Changes to an antibody Fv against a TNase-like domain

The target was a TNase-like domain-containing protein from Alphaproteobacteria, and the sequence used may be just one domain of it.

Target sequence: MFVLPLAGIVIGGAYGWATVPPEDTISASFPICASGARTTCVVDGDTFWLDGIKYRISDIDTPEISEPKCAWERELGQRAKYRLQSLLNGGSFGLKAGLRDADKYGRKLREVYRGGRSLGAQLIDEGLAHRWLGFKQSWCG

Starting Fv, heavy and light variable domains: VH: EVQLQQSGAELARPGASVKLSCKASGYTFTDSAIQWVKQRPGQGLEWIGAIIPRYGRTRYIQNFKGKATLTADKSSSTAYMQLSSLASEDSAVYYCARLPSLRSGLIKEYWGQGTSVTVSS VL: DIVMTQSPASLSMAIGEKVTIRCITSTDDEDDVNWYQQKPGEPPKLLISETDVLQPGVPSRFSSSGYGTDFVFTIENMLSEDVADYYCLQFYEDIGTFGGGTKLEIK

Folding the sequences together gives this model.
Amino acid sequence: MFVLPLAGIVIGGAYGWATVPPEDTISASFPICASGARTTCVVDGDTFWLDGIKYRISDIDTPEISEPKCAWERELGQRAKYRLQSLLNGGSFGLKAGLRDADKYGRKLREVYRGGRSLGAQLIDEGLAHRWLGFKQSWCG
Amino acid sequence: EVQLQQSGAELARPGASVKLSCKASGYTFTDSAIQWVKQRPGQGLEWIGAIIPRYGRTRYIQNFKGKATLTADKSSSTAYMQLSSLASEDSAVYYCARLPSLRSGLIKEYWGQGTSVTVSS
Amino acid sequence: DIVMTQSPASLSMAIGEKVTIRCITSTDDEDDVNWYQQKPGEPPKLLISETDVLQPGVPSRFSSSGYGTDFVFTIENMLSEDVADYYCLQFYEDIGTFGGGTKLEIK
């Protein structure tokens, strides 16, 4: 206890952002995105708008809904979209940036946390997302 | 320090099989994918396939289906590639490499030193 | 499996010149491209991942961009240490494909 506060301060200064989950400070209502109005809404299982900023959930990849490569990918993509909507609407959450702030499309890259637990990991556990390993994994094979 | 240590050079006859190894250290083996790449002397890079050790998921480019078999042993943090029905065109250097991911975290790519396979009668 | 067409196959440039290498993929699936450098007797080295993300320790004179099927790799102000073979790699449906390579030499 006598050394822990100093070690915690030093560790927090060097490693705090890498190991500390964000606080659950964000709460909003997320409809599915409609044409025209895109301030706060869900696009698909790994993409959403919040307060006029487009976010890509950085630790996962979900099945495509606009140009799926098979019927199964289309079905899972729809499930993932509505599941993300449900998760974001289910309470407050936090966003955690990694080393890369935005992708080549300008989407902000963030992990999404609730109670110190990744919502992306929850989608993986439910079979609605793959862990991002630097490439898209196939949903049709 | 991250390392991918590949097994030593192989000399084989036509029709034989060889099994190459790629031992990972310095990181959590199940957090990344490992790809395998062929390079014949004086030629370009040729992608063979990849394995995701966490799930045992493998994928192969068409030309290597039936030729290469990828496996991983999580307990020894070692990936393997078996090459079957060896022919002279299989003479090459074979690399293993850890695929990077910077979007979700800092996972740097690392390459093994390569394993030379020579097929001769 | 996709086809990755890389050009030019070889290139001679003077020190300080701008190097441009292109890769054209047969699929417009919005997949990223990685760029590799390989020097003789060495394994390949990743310079750029996810189309435009410079790897740690790679000089800022290296860059890349691209969307859809067309990807461009650039070296501003070529140095003698940049003499190497260069390759692009794209994953489509978790299958990788390398471009044919570009041999870069000093003029």
């Amino acid at each position: 206890m006598f050394v822990l506060p100093l070690a915690g301060i030093v560790i927090g200064g060097a490693y705090g952002w890498a190991t500390v989950p964000p606080e659950d400070t964000i709460s909003a209502s997320f409809p599915i995105c409609a044409s025209g109005a895109r301030t706060t809404c869900v696009v698909d299982g790994d993409t959403f708008w919040l307060d006029g900023i487009k976010y890509r959930i950085s630790d996962i990849d979900t099945p495509e809904i606009s140009e799926p490569k098979c019927a199964w990918e289309r079905e899972l993509g729809q499930r993932a979209k509505y599941r993300l909507q449900s998760l974001l609407n289910g309470g407050s959450f936090g966003l955690k940036a990694g080393l890369r702030d935005a992708d080549k499309y300008g989407r902000k890259l963030r992990e999404v946390y609730r109670g110190g637990r990744s919502l992306g990991a929850q989608l993986i556990d439910e079979g609605l997302a793959h862990r991002w390993l630097g490439f898209k994994q196939s949903w049709c094979g | 320090e991250v390392q991918l240590q590949q097994s030593g050079a192989e000399l084989a006859r036509p029709g034989a099989s060889v099994k190459l190894s790629c031992k990972a250290s310095g990181y959590t083996f199940t957090d990344s994918a490992i790809q395998w790449v062929k390079q014949r002397p004086g030629q370009g890079l040729e992608w063979i396939g990849a394995i995701i050790p966490r799930y045992g998921r493998t994928r192969y480019i068409q030309n290597f289906k039936g030729k290469a078999t990828l496996t991983a042993d999580k307990s020894s943090s070692t990936a393997y590639m078996q090459l079957s029905s060896l022919a002279s065109e299989d003479s090459a250097v074979y690399y293993c490499a850890r695929l990077p991911s910077l979007r979700s975290g800092l996972i740097k790519e690392y390459w093994g030193q390569g394993t030379s396979v020579t097929v001769s009668s | 499996d996709i086809v990755m067409t890389q050009s030019p196959a070889s290139l001679s440039m003077a020190i300080g010149e701008k190097v441009t290498i292109r890769c054209i993929t047969s699929t417009d699936d919005e997949d990223d491209v990685n760029w590799y450098q390989q020097k003789p007797g060495e394994p390949p080295k990743l310079l750029i991942s996810e189309t435009d993300v410079l790897q740690p320790g790679v000089p800022s004179r290296f860059s890349s961009s691209g969307y859809g099927t067309d990807f461009v790799f650039t070296i501003e102000n070529m140095l003698s240490e940049d003499v190497a073979d260069y390759y692009c790699l794209q994953f489509y449906e978790d299958i990788g494909t390398f471009g044919g390579g570009t041999k870069l030499e000093i003029k």

The site consisted mostly of loops, with strands contributing residues such as R56, L109 and E111. It combined the basic side chains of K69, R100, K104 and R131 with a hydrophobic stretch at W132, L133 and F135. Numbering runs sequentially along each chain, without an antibody scheme, and residues not labelled heavy or light belong to the target.

Nothing was assayed: all structures and effects on binding were model predictions. Each mutant was made from, and compared with, the template, meaning the best design up to that point.

1. Heavy S32V made predicted binding much weaker. This CDR-H1 serine had only grazed target L133, and with valine the model could not place the Fv reliably. So marginal a contact did not explain the loss, though the position may need a small or polar residue.

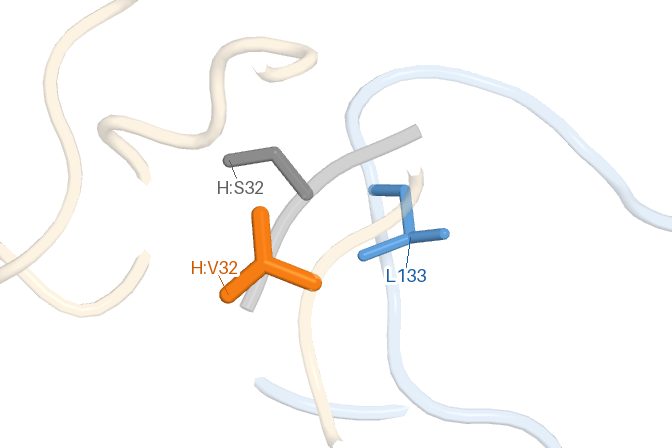
Heavy S32V near target L133, with the old side chain in gray, the new one in orange and the target in blue. Only one of the repeated predictions is pictured each time, with dashes for its possible hydrogen bonds; the text goes by what most predictions agree on, which may be fewer bonds.

2. With heavy R103W, predicted binding was weaker. The CDR-H3 arginine had packed against target S58, L109 and W132, despite the nearby positive charges of R56 and R107. Tryptophan lay against D59, E111 and R131 instead, and heavy S101 gained a hydrogen bond to the W132 backbone. The arginine's fit apparently mattered more than the repulsion it incurred.

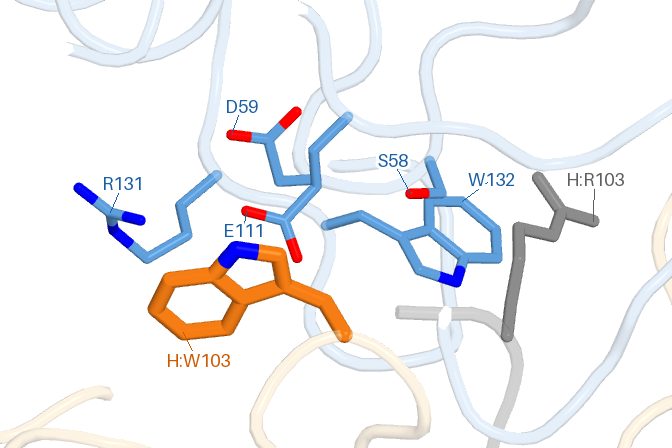
Heavy R103W with target S58, D59, E111, R131 and W132, the old binder overlaid on the new pose.

3. Heavy R57L was far less likely to bind, by the model. From CDR-H2, the arginine had hydrogen-bonded to the backbone of target S138. The leucine side chain cannot make such a bond, which may be why no dependable pose emerged.

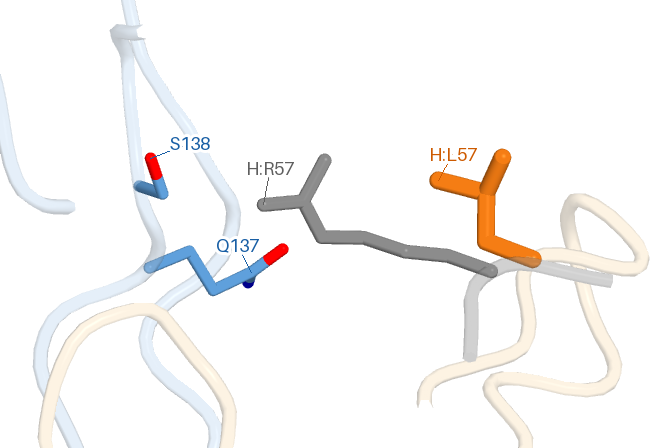
Heavy R57L beside target Q137 and S138.

4. Heavy S104P gave stronger predicted binding and became the template. The CDR-H3 serine had touched target D59 and hydrogen-bonded to the W132 backbone, whereas proline packed against S58, D59 and E111. Heavy S101 lost its contact with L133 and light D52 its salt bridge to R100, but heavy R103 no longer sat close to R107. The ring probably supplied useful packing surface, and may have stiffened the loop in a favorable shape.

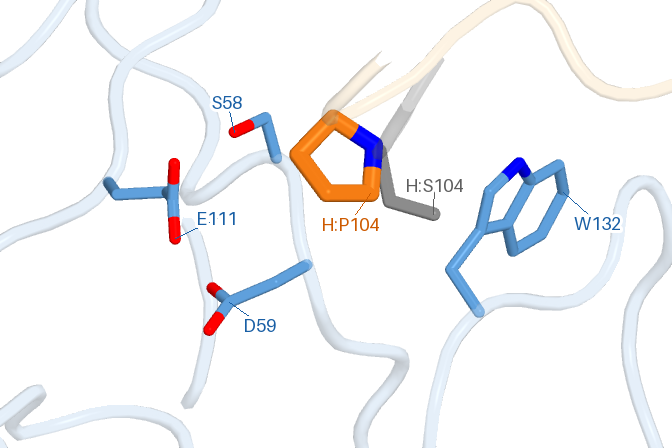
Heavy S104P among target S58, D59, E111 and W132.

5. Heavy R57N left the Fv much less likely to bind, by the model. The arginine's bond to the target S138 backbone was again at stake, and again the pose was uncertain. Asparagine can donate hydrogen bonds, so this result and the leucine together suggested a need for arginine's reach or charge.

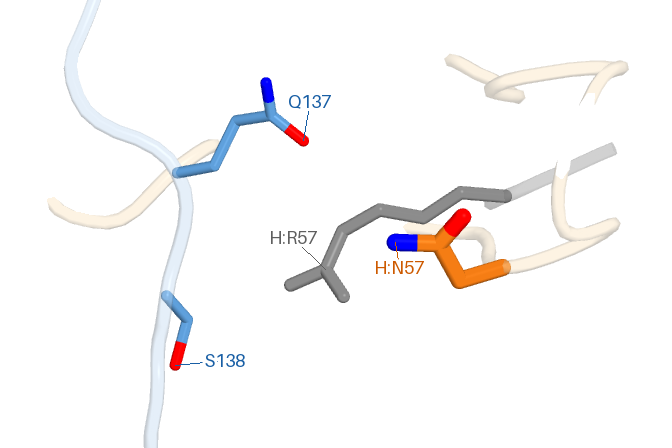
Heavy R57N next to target Q137 and S138.

6. Heavy P104D weakened predicted binding. Proline's packing on target S58, D59 and E111 gave way to a backbone-to-backbone hydrogen bond with target L99, and the new carboxylate lay near E111. Heavy S101, L102 and R103 also lost contacts, although the light chain gained some at R100 and K104. Repulsion and a looser loop could both have contributed.

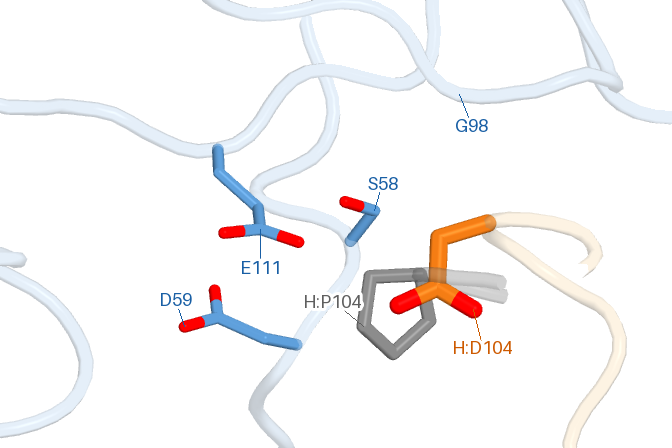
Heavy P104D with target S58, D59, G98 and E111.

7. For heavy R103K, predicted binding was far weaker. Lysine preserved the charge, yet the model found no trustworthy pose to replace the one with arginine against target S58, L109 and W132. Charge alone seemed insufficient, perhaps because lysine lacks the flat guanidinium group.

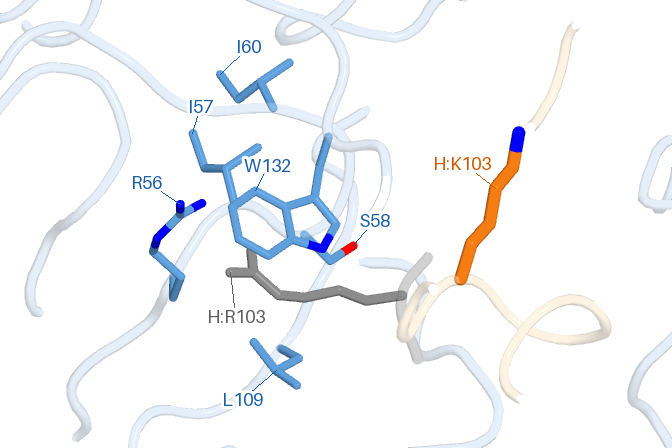
Heavy R103K overlaid on the earlier design's pose, with target R56, I57, S58, I60, L109 and W132.

8. Light D29E made the Fv far less likely to bind, by the model. The CDR-L1 aspartate had formed a salt bridge with target K69, which glutamate only brushed. Light E93 also lost its packing on S138, and heavy L102 on R100, though the light D52 bridge to R100 returned. One extra methylene apparently put the carboxylate out of position.

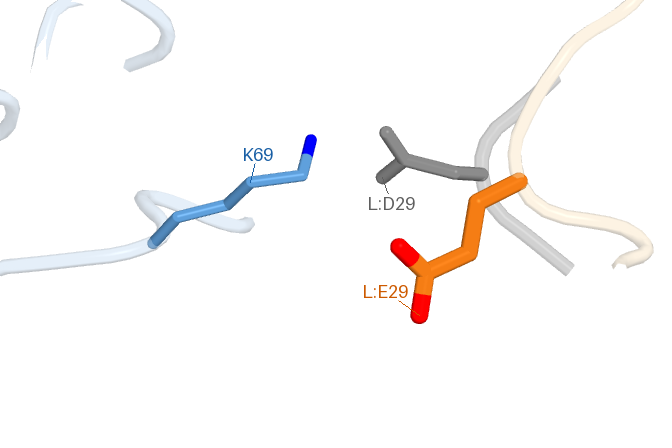
Light D29E near target K69.

9. Heavy R103Q sharply weakened predicted binding. Glutamine removed the positive charge beside target R56, but yielded no reliable complex. Being neutral, shorter and smaller, it probably could not reproduce arginine's packing against S58, L109 and W132.

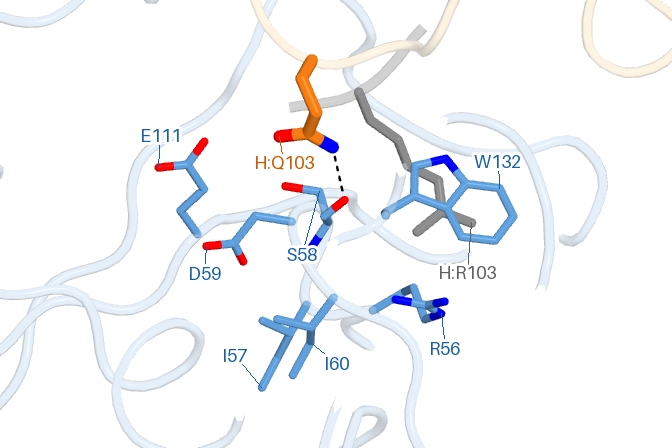
Heavy R103Q with target R56, I57, S58, D59, I60, E111 and W132.

10. Heavy S32L was much less likely to bind, by the model. Leucine might have built on serine's glancing contact with target L133, but like valine it left the pose unresolved. Larger hydrophobic residues may disturb CDR-H1 or its neighbors, although no contact showed this.

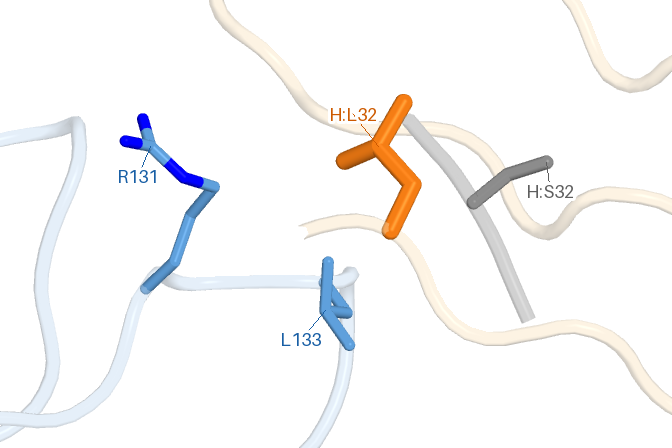
Heavy S32L near target R131 and L133.

11. With light D94S, predicted binding was weaker. This CDR-L3 aspartate had packed against target F135, Q137 and S138 and hydrogen-bonded to the backbones of K136 and S138. Serine kept only the S138 bond. Heavy A33 came off F135, and heavy R57 switched its bond from S138 to Q137. The aspartate seemed to help seat this target loop against both chains.

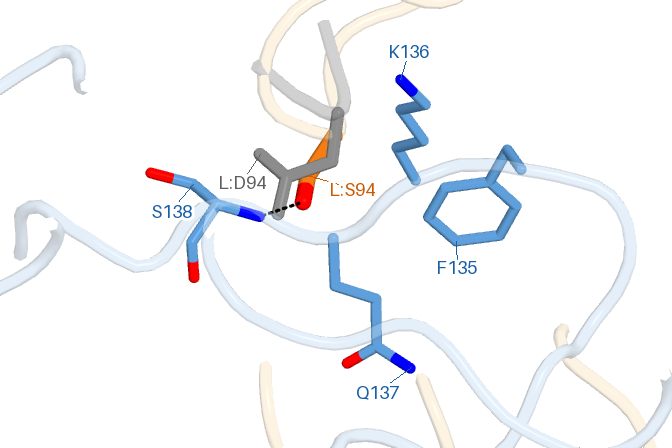
Light D94S alongside target F135, K136, Q137 and S138.

12. Light P56R left predicted binding essentially unchanged, and the template stayed as it was. Neither proline nor arginine at this CDR-L2 position made a persistent contact with the target, so the added charge presumably had little to act on.

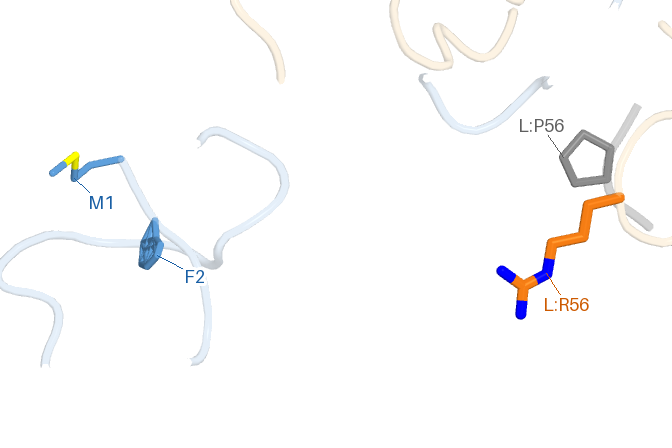
Light P56R with target M1 and F2.

13. Heavy R103I made predicted binding much weaker. Isoleucine touched target R131 in place of S58, L109 and W132. Heavy P104 lost its packing on D59 and E111, and heavy S101 its bond to W132, despite new contacts from heavy I107 and light E50. The short, branched side chain appeared to unseat the tip of CDR-H3.

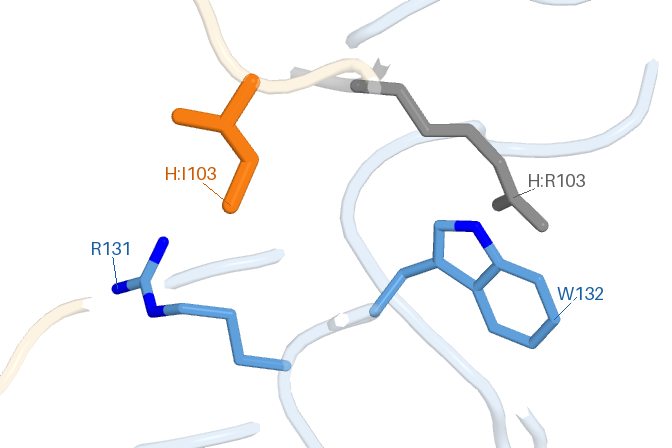
Heavy R103I with target R131 and W132, the old binder overlaid on the new pose.

14. Heavy R103F was less likely to bind, by the model. The ring left arginine's partners and packed on target D59 and E111, contacts that heavy P104 gave up. Heavy S101 also lost its bond to W132. Both aromatics cost less than lysine, glutamine or isoleucine, hinting that a large flat group partly substituted for guanidinium, although tryptophan was tried on an earlier template.

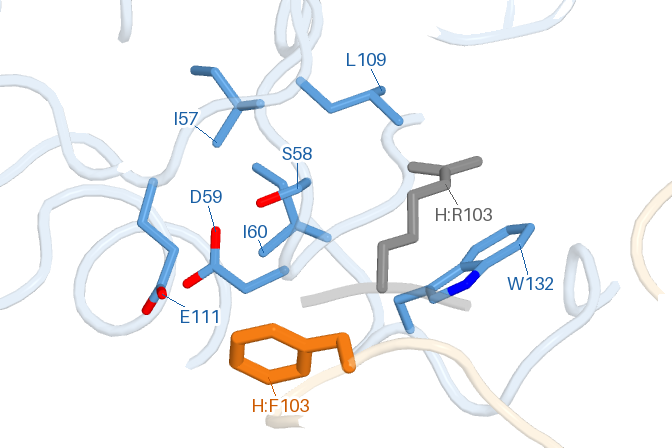
Heavy R103F among target I57, S58, D59, I60, L109, E111 and W132.

15. Light Y92D made no appreciable difference to predicted binding and was not carried forward. In CDR-L3, tyrosine's packing on target K69 became a salt bridge, but light E93 lost its own bridge to that lysine. Light F91 left F135, while light D31 and G66 gained hydrogen bonds around K104 and Y105. Gains and losses seemed to cancel.

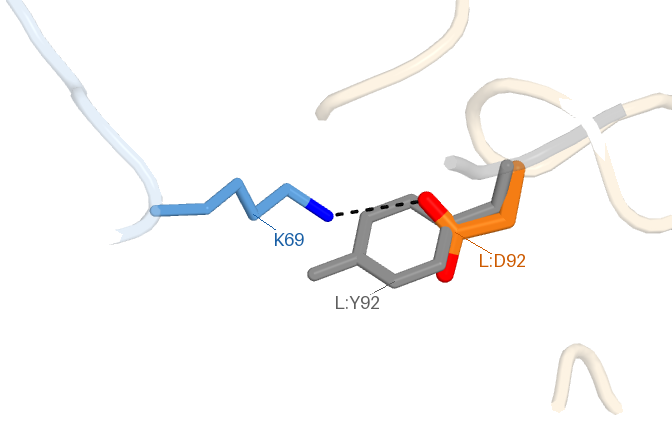
Light Y92D beside target K69.

16. Heavy R54Y gave weaker predicted binding. The CDR-H2 arginine had packed against target R131 despite their like charges. Tyrosine kept that packing without the repulsion, heavy D31 gained a salt bridge to R131, and heavy Y55 gained contacts with H130 and the R131 backbone. These all looked favorable, so the contacts did not account for the result.

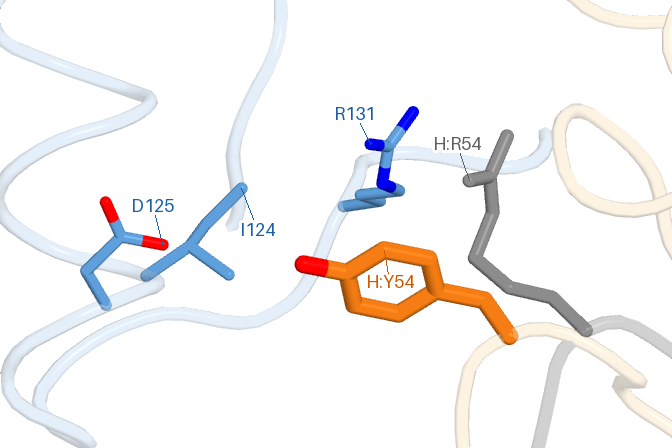
Heavy R54Y with target I124, D125 and R131.

17. Heavy L99I strengthened predicted binding and became the template. Both isomers packed against target F135 from the base of CDR-H3. The gains lay elsewhere: heavy Y55 hydrogen-bonded to R131, heavy R57 packed on Q137, and light D52 recovered its salt bridge to R100. The beta-branched side chain may have subtly adjusted how the surrounding loops sat.

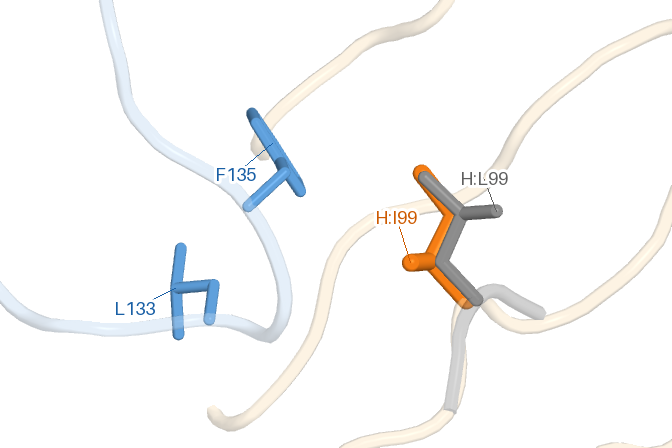
Heavy L99I near target L133 and F135.

The best design overall carried heavy S104P+L99I. It was far more likely to bind than the starting Fv, by the model, and its interface was predicted with confidence.

Final sequences: VH: EVQLQQSGAELARPGASVKLSCKASGYTFTDSAIQWVKQRPGQGLEWIGAIIPRYGRTRYIQNFKGKATLTADKSSSTAYMQLSSLASEDSAVYYCARIPSLRPGLIKEYWGQGTSVTVSS VL: DIVMTQSPASLSMAIGEKVTIRCITSTDDEDDVNWYQQKPGEPPKLLISETDVLQPGVPSRFSSSGYGTDFVFTIENMLSEDVADYYCLQFYEDIGTFGGGTKLEIK

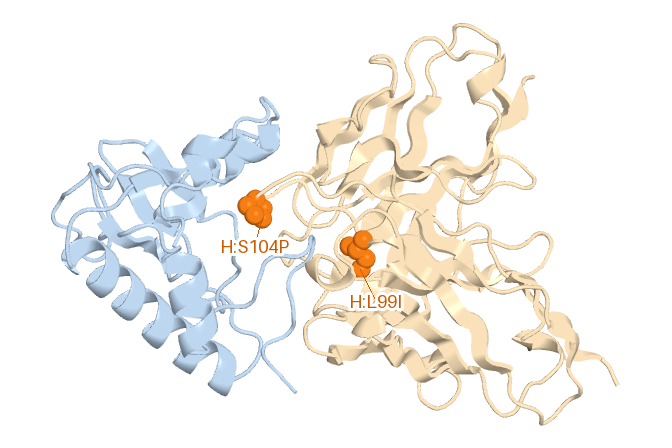
The final complex, with the target in pale blue, the binder in pale orange and the side chains that differ from the start as orange spheres.

For this target, the predictions favored a closely fitted CDR-H3: arginine at heavy 103 against S58, L109 and W132, proline at heavy 104 against S58, D59 and E111, and isoleucine at heavy 99 against F135. Heavy A33, heavy I52 and light F91 completed the hydrophobic surround of F135. The adjoining Q137 and S138 were best served by a long hydrogen-bond donor, heavy R57, together with light D94.

Acidic light-chain residues met the target's basic ones, with light D29 and E93 at K69, light D32 at K104, and light E50 and D52 at R100. Of these, only light D29 was varied, and there the shorter acid was strongly preferred. Light 56 and 92 each tolerated the one change tried.

The predictions argued against larger hydrophobic residues at heavy 32, shorter side chains at heavy 57 or light 94, and an acid at heavy 104 beside target E111. They also favored keeping heavy R54 and R103, even though both sat near positive charges on the target.